A glutamate on one of the target's helices stood out at this site, held in salt bridges by both a lysine and an arginine of the starting antibody Fv. The target was an AraC family transcriptional regulator from Roseivivax, possibly just one domain of it. Nothing was measured in a lab: the structures were predicted, and each effect was judged by a computed score for the interface.

Target: MPPSTGVLVVEDEPIIALDMSCELRLAGWGVVGPALSLDHARRLLLNEGFRVALLDVNVGDETSFDFARACRSEGIAVIFMTGYSRAILPEDLADSVLLRKPVQMSELRAALAG

Starting Fv: VH: EVQLQQSGPVLVKPGASVKISCKASGYTFTSAKMHWVRQSNGKSLEWIGRINPVTDVTSYKHNFKDKASLTVDKSSSTAYMELHSLTSEDSAVYYCARGPIDYWGQGTTLTVSS VL: QAVVTQESALTTSPGETVTLTCRSSTGAITTGNFVNWVQEKPDHLFTGLIAGTTDRVPGVPARFSGSLIGDKAALTITGAQTEDEAIYFCALISLSETVFGGGTKLTVL

This is the structural model for those sequences.
Amino acid sequence: MPPSTGVLVVEDEPIIALDMSCELRLAGWGVVGPALSLDHARRLLLNEGFRVALLDVNVGDETSFDFARACRSEGIAVIFMTGYSRAILPEDLADSVLLRKPVQMSELRAALAG
Amino acid sequence: EVQLQQSGPVLVKPGASVKISCKASGYTFTSAKMHWVRQSNGKSLEWIGRINPVTDVTSYKHNFKDKASLTVDKSSSTAYMELHSLTSEDSAVYYCARGPIDYWGQGTTLTVSS
Amino acid sequence: QAVVTQESALTTSPGETVTLTCRSSTGAITTGNFVNWVQEKPDHLFTGLIAGTTDRVPGVPARFSGSLIGDKAALTITGAQTEDEAIYFCALISLSETVFGGGTKLTVL
């Protein structure tokens, strides 16, 4: 993985998770996971080193909001992916970067550069 | 093969500080968090804390937050633990362990004696 | 504050199956928990066996397996060998802390 950048991808749709991971690797990013569930994501957070998490807002039957808070407590920047508006984000997460699905690679690259 | 090589045994007086090193090889250093654990003569294991080598953010068990300071040097793939204000009760064997606490260093014996 | 409890000692014989258990004072251990198993051999030699409750660390012999049994985490050694005589610790891992059990001394006679 690139030494300066690892991106955790949390997406419960396997084909989407794979496609995003491949695109990130082609763009020069290391990929942690991808995680298809929040249980898997929590295991990666406990054990892996990374600084950015790319999170679907809904993963299985849960929102990713508590996981996002755990990431931020570890110094990890959170980028949400959603088909919904920013209004769905809780107040303490409302300033998070948000990408509208379907996520375009140019938007993802811009979010990771910021 | 993953290896964690720790610095040698240390004998110090009460009140001193000591810095223990843990040099990692056989994996990408920044891909995994580093944990620190001690074992006292009563054979119990105590988790001291962990560090995210990408963000430098640390987490400590409450009773160690004023006792231990964890750092990393990414360029040398080395994790460090500094222990402060040592007393005889800090005499133990100290270990680094890679997250997910799968590979352990050989241990560093610390003796605090007047 | 969680307390993790293990059997203090167990005895087995070569070729036998033995199961070590790990219980948390804060409730049942479930698939939402993460439990590691670590082996300590003489001269403070620590080796991870199981990470994440069920996942065998690469290079660990297949006779070691991790599982959930009822409300406990378990380490099973299927076909114990004399070199398996060691102290075995479980660790309950969370974002706020890691809590080790007191260790089980396994004797293989």
């Amino acid at each position: 993985m690139p030494p300066s950048t690892g991106v955790l991808v949390v997406e419960d749709e396997p084909i989407i998770a794979l496609d995003m991971s491949c695109e990130l690797r082609l763009a020069g990013w290391g990929v942690v996971g991808p995680a298809l569930s929040l249980d898997h994501a929590r295991r990666l957070l406990l054990n892996e080193g990374f600084r950015v998490a790319l999170l679907d807002v809904n993963v299985g039957d849960e929102t990713s909001f508590d996981f996002a808070r755990a990431c931020r407590s570890e110094g990890i920047a959170v980028i949400f992916m959603t088909g919904y508006s920013r209004a769905i984000l809780p107040e303490d997460l409302a300033d998070s970067v948000l990408l509208r699905k379907p996520v375009q690679m140019s938007e993802l690259r811009a979010a990771l550069a910021g | 093969e993953v290896q964690l090589q720790q610095s040698g045994p240390v004998l110090v007086k009460p009140g001193a500080s000591v810095k223990i090193s843990c040099k990692a090889s056989g994996y990408t250093f920044t891909s995994a968090k580093m944990h620190w654990v001690r074992q006292s003569n009563g054979k119990s294991l105590e988790w001291i804390g962990r560090i995210n080598p990408v963000t430098d953010v640390t987490s400590y068990k409450h009773n160690f937050k004023d006792k231990a300071s964890l750092t990393v040097d990414k360029s040398s793939s080395t994790a460090y633990m500094e222990l402060h204000s040592l007393t005889s009760e800090d005499s133990a064997v100290y270990y680094c362990a890679r997250g997910p606490i799968d590979y352990w260093g050989q241990g560093t014996t610390l003796t605090v004696s007047s | 504050q969680a307390v993790v409890t293990q059997e203090s000692a167990l005895t087995t014989s070569p070729g036998e199956t033995v199961t070590l258990t790990c219980r948390s004072s804060t409730g049942a251990i479930t698939t939402g928990n993460f439990v590691n198993w670590v082996q300590e051999k003489p001269d403070h030699l620590f080796t991870g066996l199981i990470a994440g409750t069920t996942d065998r660390v690469p290079g660990v012999p297949a006779r070691f397996s991790g599982s959930l049994i009822g409300d406990k985490a378990a380490l099973t050694i299927t076909g114990a060998q004399t070199e398996d005589e060691a102290i075995y610790f479980c660790a309950l891992i969370s974002l706020s802390e890691t809590v080790f059990g007191g260790g089980t001394k396994l004797t293989v006679l």

H: and L: mark the binder's heavy and light chains, each numbered sequentially, and unprefixed residues belong to the target. The glutamate, E74, paired with H:K33 and H:R50. Nearby, the heavy chain followed N47 into the E48–R51 loop, while the light chain covered helix residues R43, L45 and L46. Each variant was compared with the parent sequence, the best design up to that point.

## Variant 1: H:S31T

H:S31 in CDR-H1 made a backbone-to-backbone hydrogen bond with G49. Threonine ranked about level, and the parent sequence stayed. The bond persisted, as expected of a contact that does not use the side chain.

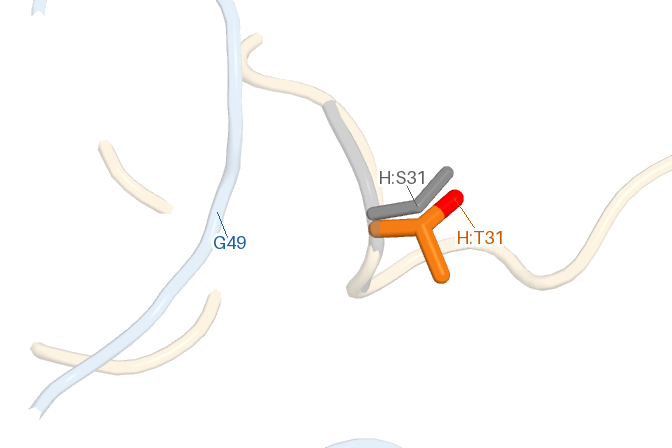
H:S31T beside G49, with the old side chain gray, the new one orange and the target's residues blue. The close-ups each come from a single predicted structure, whose polar contacts are dashed; the text goes by what most predictions agree on, which may be fewer bonds.

## Variant 2: H:T55N

In CDR-H2, H:T55 rested against R51 and G75 and hydrogen-bonded to the E74 backbone. With asparagine, predicted binding was far stronger, and the swap was kept. H:N55 gave up the packing but bonded to the backbones of both E74 and G75, while H:S59 gained a bond to E74. An amide probably suited this exposed backbone better than a short, branched side chain.

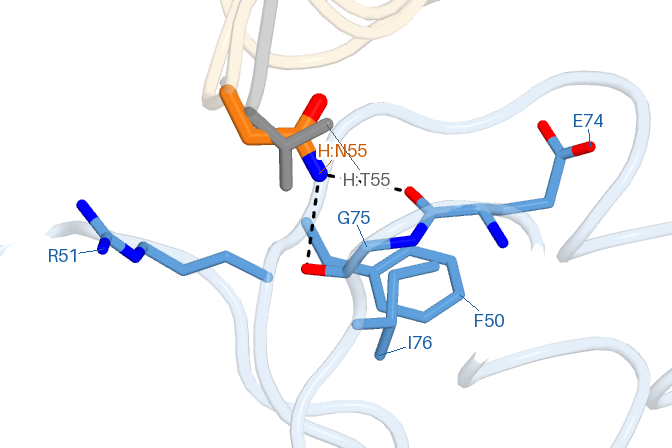
H:T55N with R51, E74 and G75.

## Variant 3: H:V54Q

Next door, H:V54 lay against G49, F50 and R51. Glutamine outperformed it in silico and joined the parent sequence. It retained those contacts, added T5 and hydrogen-bonded to the backbone of strand residue G6, although the H:S59 bond disappeared. Its length and polar tip likely let it reach backbone that valine could not.

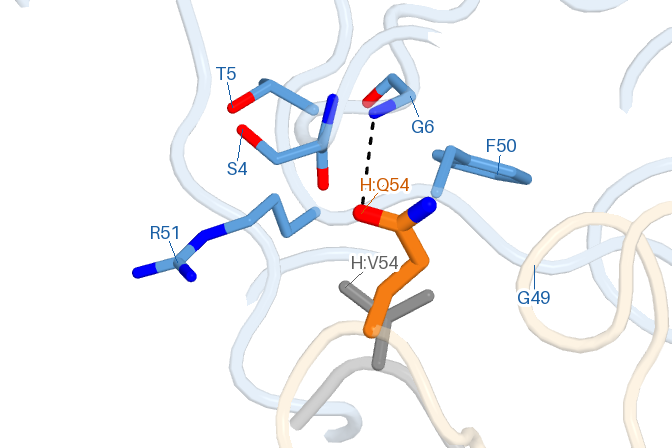
H:V54Q among T5, G6, G49, F50 and R51.

## Variant 4: H:P100F

H:P100 in CDR-H3 sat against N47. Phenylalanine was predicted to destabilize the complex greatly and was discarded. The ring touched R43 as well as N47, but H:Q54 lost contact with R51. Extra bulk, or the loss of proline's rigidity, may have disturbed the fit.

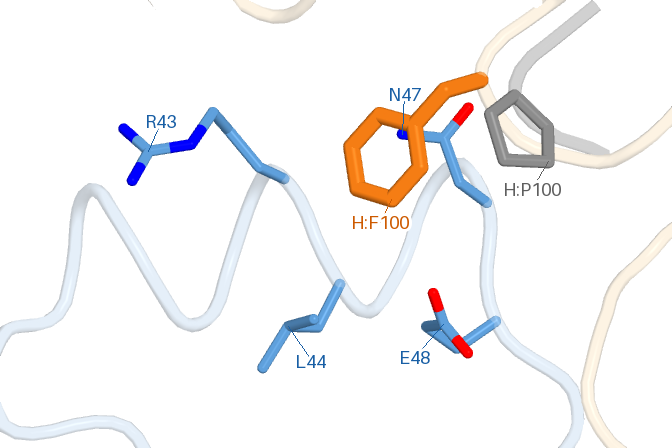
H:P100F near R43 and N47.

## Variant 5: L:L95F

L:L95 in CDR-L3 contacted L45, L46 and E74 in the parent sequence. The phenylalanine variant ranked lower and was dropped. It kept all three partners and added A70, so the contacts do not explain the decline, though a rigid ring may have fitted awkwardly.

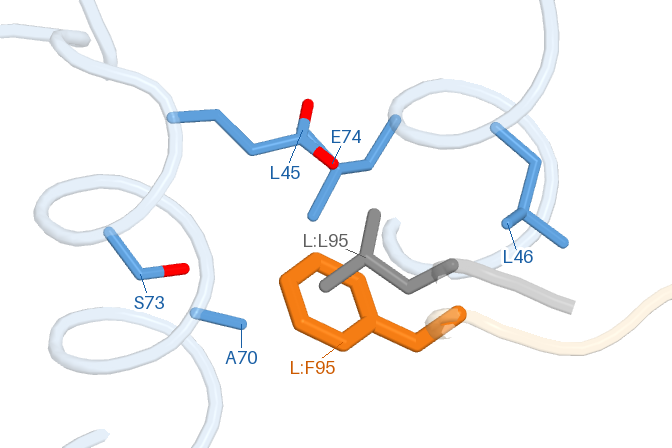
L:L95F with L45, L46, A70 and E74.

## Variant 6: H:H35A and H:N52L

H:H35 only grazed L46, whereas H:N52 hydrogen-bonded to the F50 backbone. The pair was far inferior by the score and was rejected. No reliable pose emerged. Leucine cannot make asparagine's side-chain hydrogen bonds, but either swap could have been responsible.

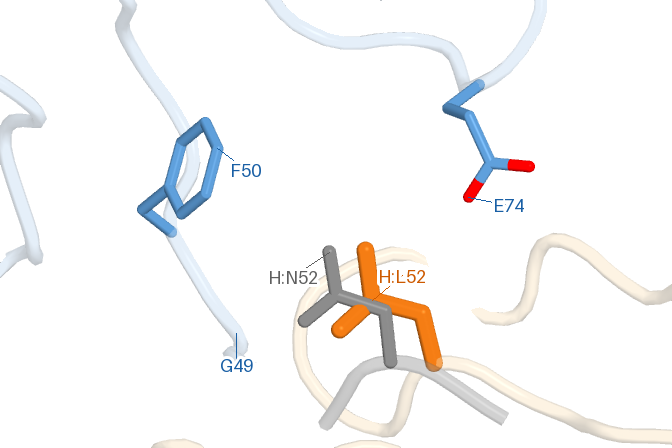
H:N52L near G49, F50 and E74.

## Variant 7: H:Q54T

H:Q54 spanned T5, G49, F50 and R51 and bonded to the G6 backbone. Predicted binding was weaker with threonine, so glutamine stayed. Threonine found a hydrogen bond to the F50 backbone but lost G6 and R51, again suggesting that reach mattered here.

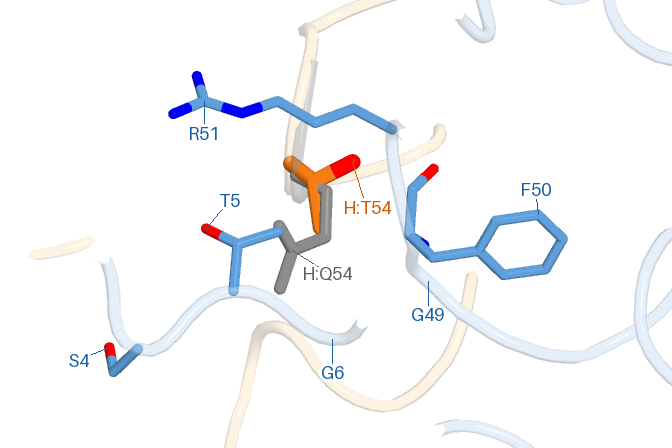
H:Q54T with T5, G6, G49, F50 and R51.

## Variant 8: H:R50H

H:R50 in CDR-H2 formed one of the salt bridges to E74. Histidine underperformed in silico and was not kept. It scarcely reached E74, and H:K33 lost its packing against E48. Shorter and mostly uncharged, histidine was probably a poor partner for the carboxylate.

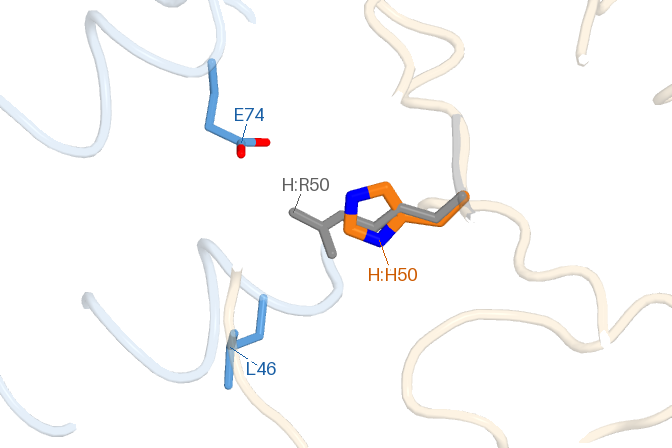
H:R50H near L46 and E74.

## Variant 9: H:Q54V and L:F34L

One swap returned H:Q54, the link to T5 and G6, to valine; the other shrank L:F34 in CDR-L1, which covered R43 and L46. Together they ranked lower, leaving the parent sequence unchanged. Valine lost T5 and G6, L:L34 lost L46, and L:L95 picked up A70. Variant 3 had already shown valine to be the poorer choice, so the effect of L:F34L remained unclear.

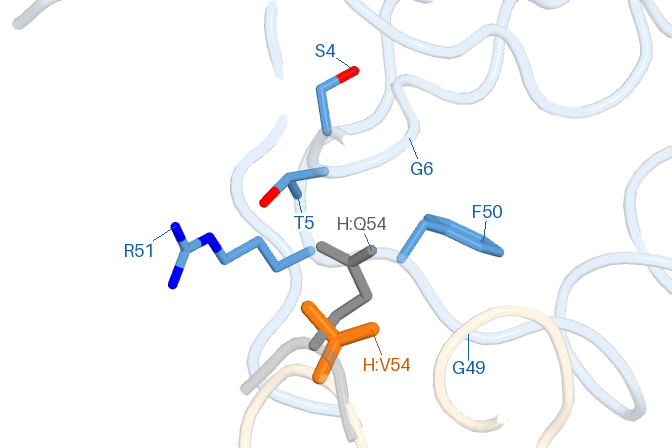
H:Q54V with T5, G6, G49, F50 and R51.

## Variant 10: H:A32K and L:I93T

H:A32 in CDR-H1 had only marginal contact with N47, E48 and G49, and L:I93 in CDR-L3 leaned on L46. This variant was superior by the score, and both swaps were carried forward. H:K32 lay along E48 and formed a salt bridge with it, L:T93 still touched L46, and H:H35 gained a hydrogen bond to N47. The new charge pair was a plausible cause, but neither swap was tested alone.

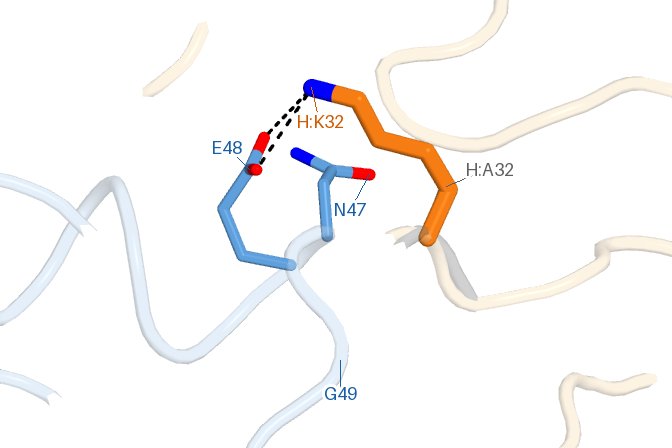
H:A32K beside N47, E48 and G49.

## Variant 11: L:L95R

Arginine replaced L:L95, which still touched L45, L46 and E74. Predicted binding was essentially unchanged, and leucine stayed. Arginine merely brushed L46, while H:R50 came to rest against that residue. Leucine's contacts thus seemed dispensable, and a flexible chain could perhaps move aside where phenylalanine could not.

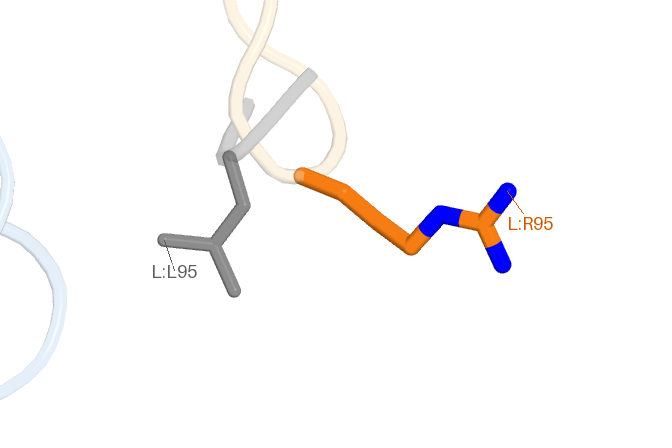
L:L95R, with the old binder laid onto the new pose and no target residue close enough to be drawn.

## Variant 12: H:R50Y and H:P100L

These swaps replaced H:R50, salt-bridged to E74, and H:P100, seated against N47. The variant underperformed badly in silico and was discarded. Tyrosine offered E74 a hydrogen bond in place of the bridge, while leucine touched R43, L46 and N47 and made a backbone hydrogen bond to N47. The light chain gained contact with R42 and a salt bridge from L:D55 to R43, but H:K33 lost its packing on N47 and E48, and H:H35 its bond to N47. The gains apparently could not offset these losses, though the blame could not be divided between the swaps.

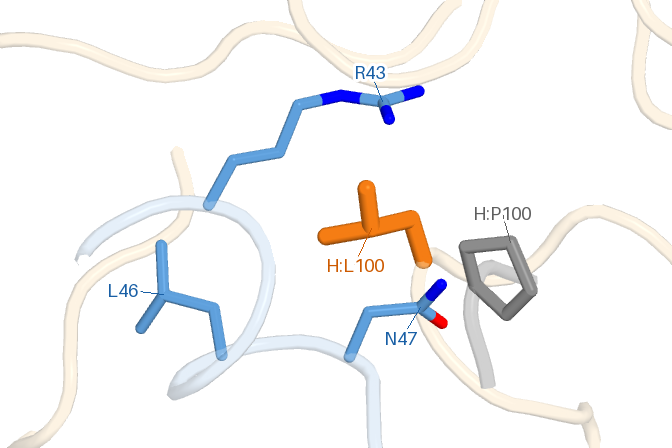
H:P100L with R43, L46 and N47.

## Variant 13: H:R50M

Here the E74 partner H:R50 alone became methionine. The swap was predicted to destabilize the complex, and arginine remained. Methionine made only faint contact with L46, H:K33 slipped off E48, and L:L95 left L45 and L46. A long side chain without the positive charge appeared insufficient.

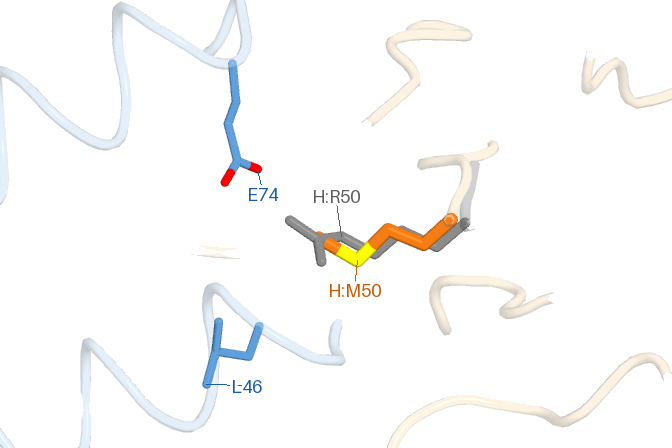
H:R50M near L46 and E74.

## Variant 14: H:G99D and L:L95Q

H:G99 in CDR-H3 lay just within reach of N47, and L:L95 met L45, L46 and E74. Predicted binding was far weaker, and neither swap was kept. The complex could not be modelled with confidence. Since position L:95 had tolerated arginine, a charged side chain crowded into glycine's place was the likelier culprit, though this was not isolated.

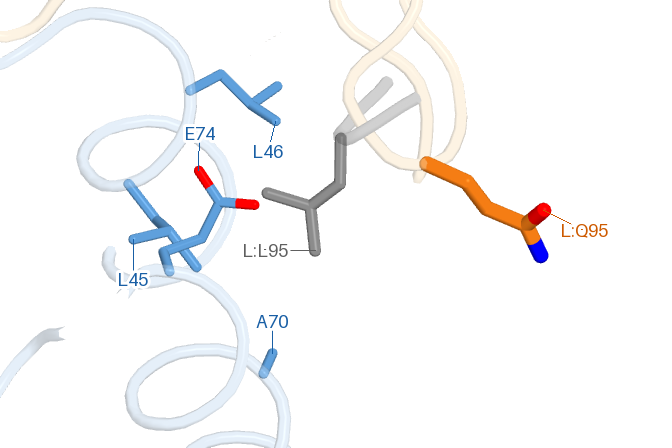
L:L95Q laid onto the parent sequence's pose, with L45, L46, A70 and E74.

## Variant 15: H:S31T and L:N33W

H:S31 held its backbone bond to G49, while L:N33 in CDR-L1 hardly touched R43. The pair ranked about even with the parent sequence, which was retained. The G49 bond survived, and tryptophan stayed just as marginal to R43. Elsewhere, H:R50 gained L46, H:Q54 lost T5 and L:L95 lost E74. Neither swapped side chain seemed to engage the target much.

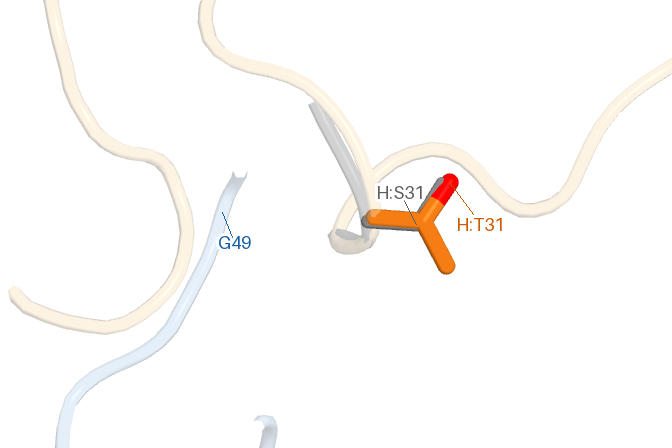
H:S31T beside G49.

## Variant 16: H:N52Y

H:N52, hydrogen-bonded to the F50 backbone, was now changed on its own. Tyrosine ranked far lower and was rejected. As in variant 6, no trustworthy pose was found, suggesting that this spot needed a compact polar side chain.

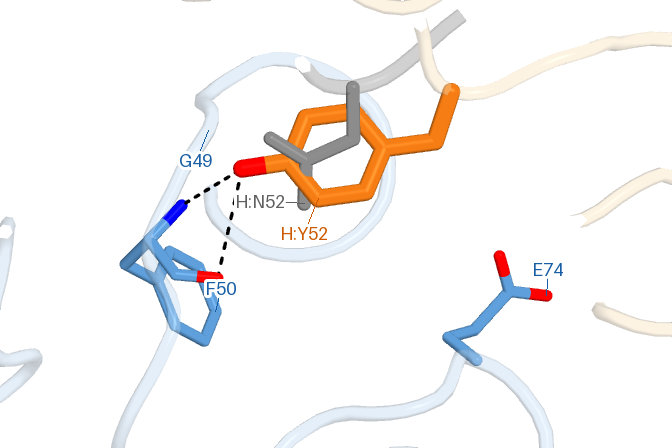
H:N52Y near G49, F50 and E74.

## What the predictions favored

The best design was variant 10, carrying H:A32K, H:V54Q, H:T55N and L:I93T. It ranked far higher than the start, with a confidently predicted interface.

Final Fv: VH: EVQLQQSGPVLVKPGASVKISCKASGYTFTSKKMHWVRQSNGKSLEWIGRINPQNDVTSYKHNFKDKASLTVDKSSSTAYMELHSLTSEDSAVYYCARGPIDYWGQGTTLTVSS VL: QAVVTQESALTTSPGETVTLTCRSSTGAITTGNFVNWVQEKPDHLFTGLIAGTTDRVPGVPARFSGSLIGDKAALTITGAQTEDEAIYFCALTSLSETVFGGGTKLTVL

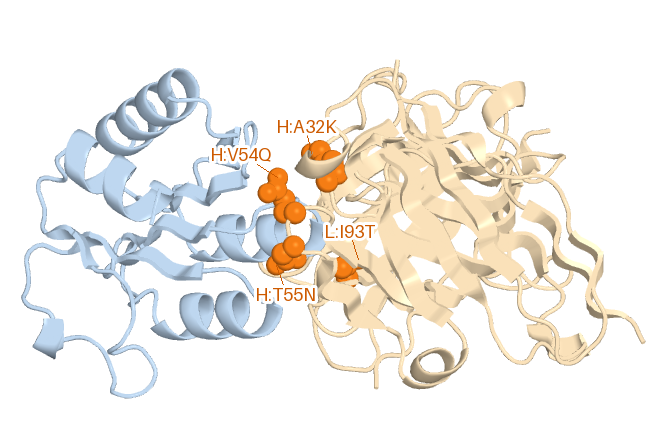
The whole final complex, with the target pale blue, the binder pale orange and the side chains that differ from the start as orange spheres.

The predictions favored positive charges facing the target's glutamates: H:R50 and H:K33 at E74, and H:K32 at E48, although H:K32 was only tested together with L:I93T. They also favored CDR-H2 amides that bonded to exposed backbone: compact H:N52 at F50, long H:Q54 at S4 and G6, and H:N55 at E74 and G75.

Near N47, the preferred designs kept the small H:G99 and H:P100. L:F34, L:T93 and L:L95 covered L46, while H:31, L:33 and, to a degree, L:95 tolerated change. The swaps to avoid were those that removed the charge at H:50, shortened H:54, put bulky or nonpolar groups at H:52, enlarged the CDR-H3 residues or placed phenylalanine at L:95.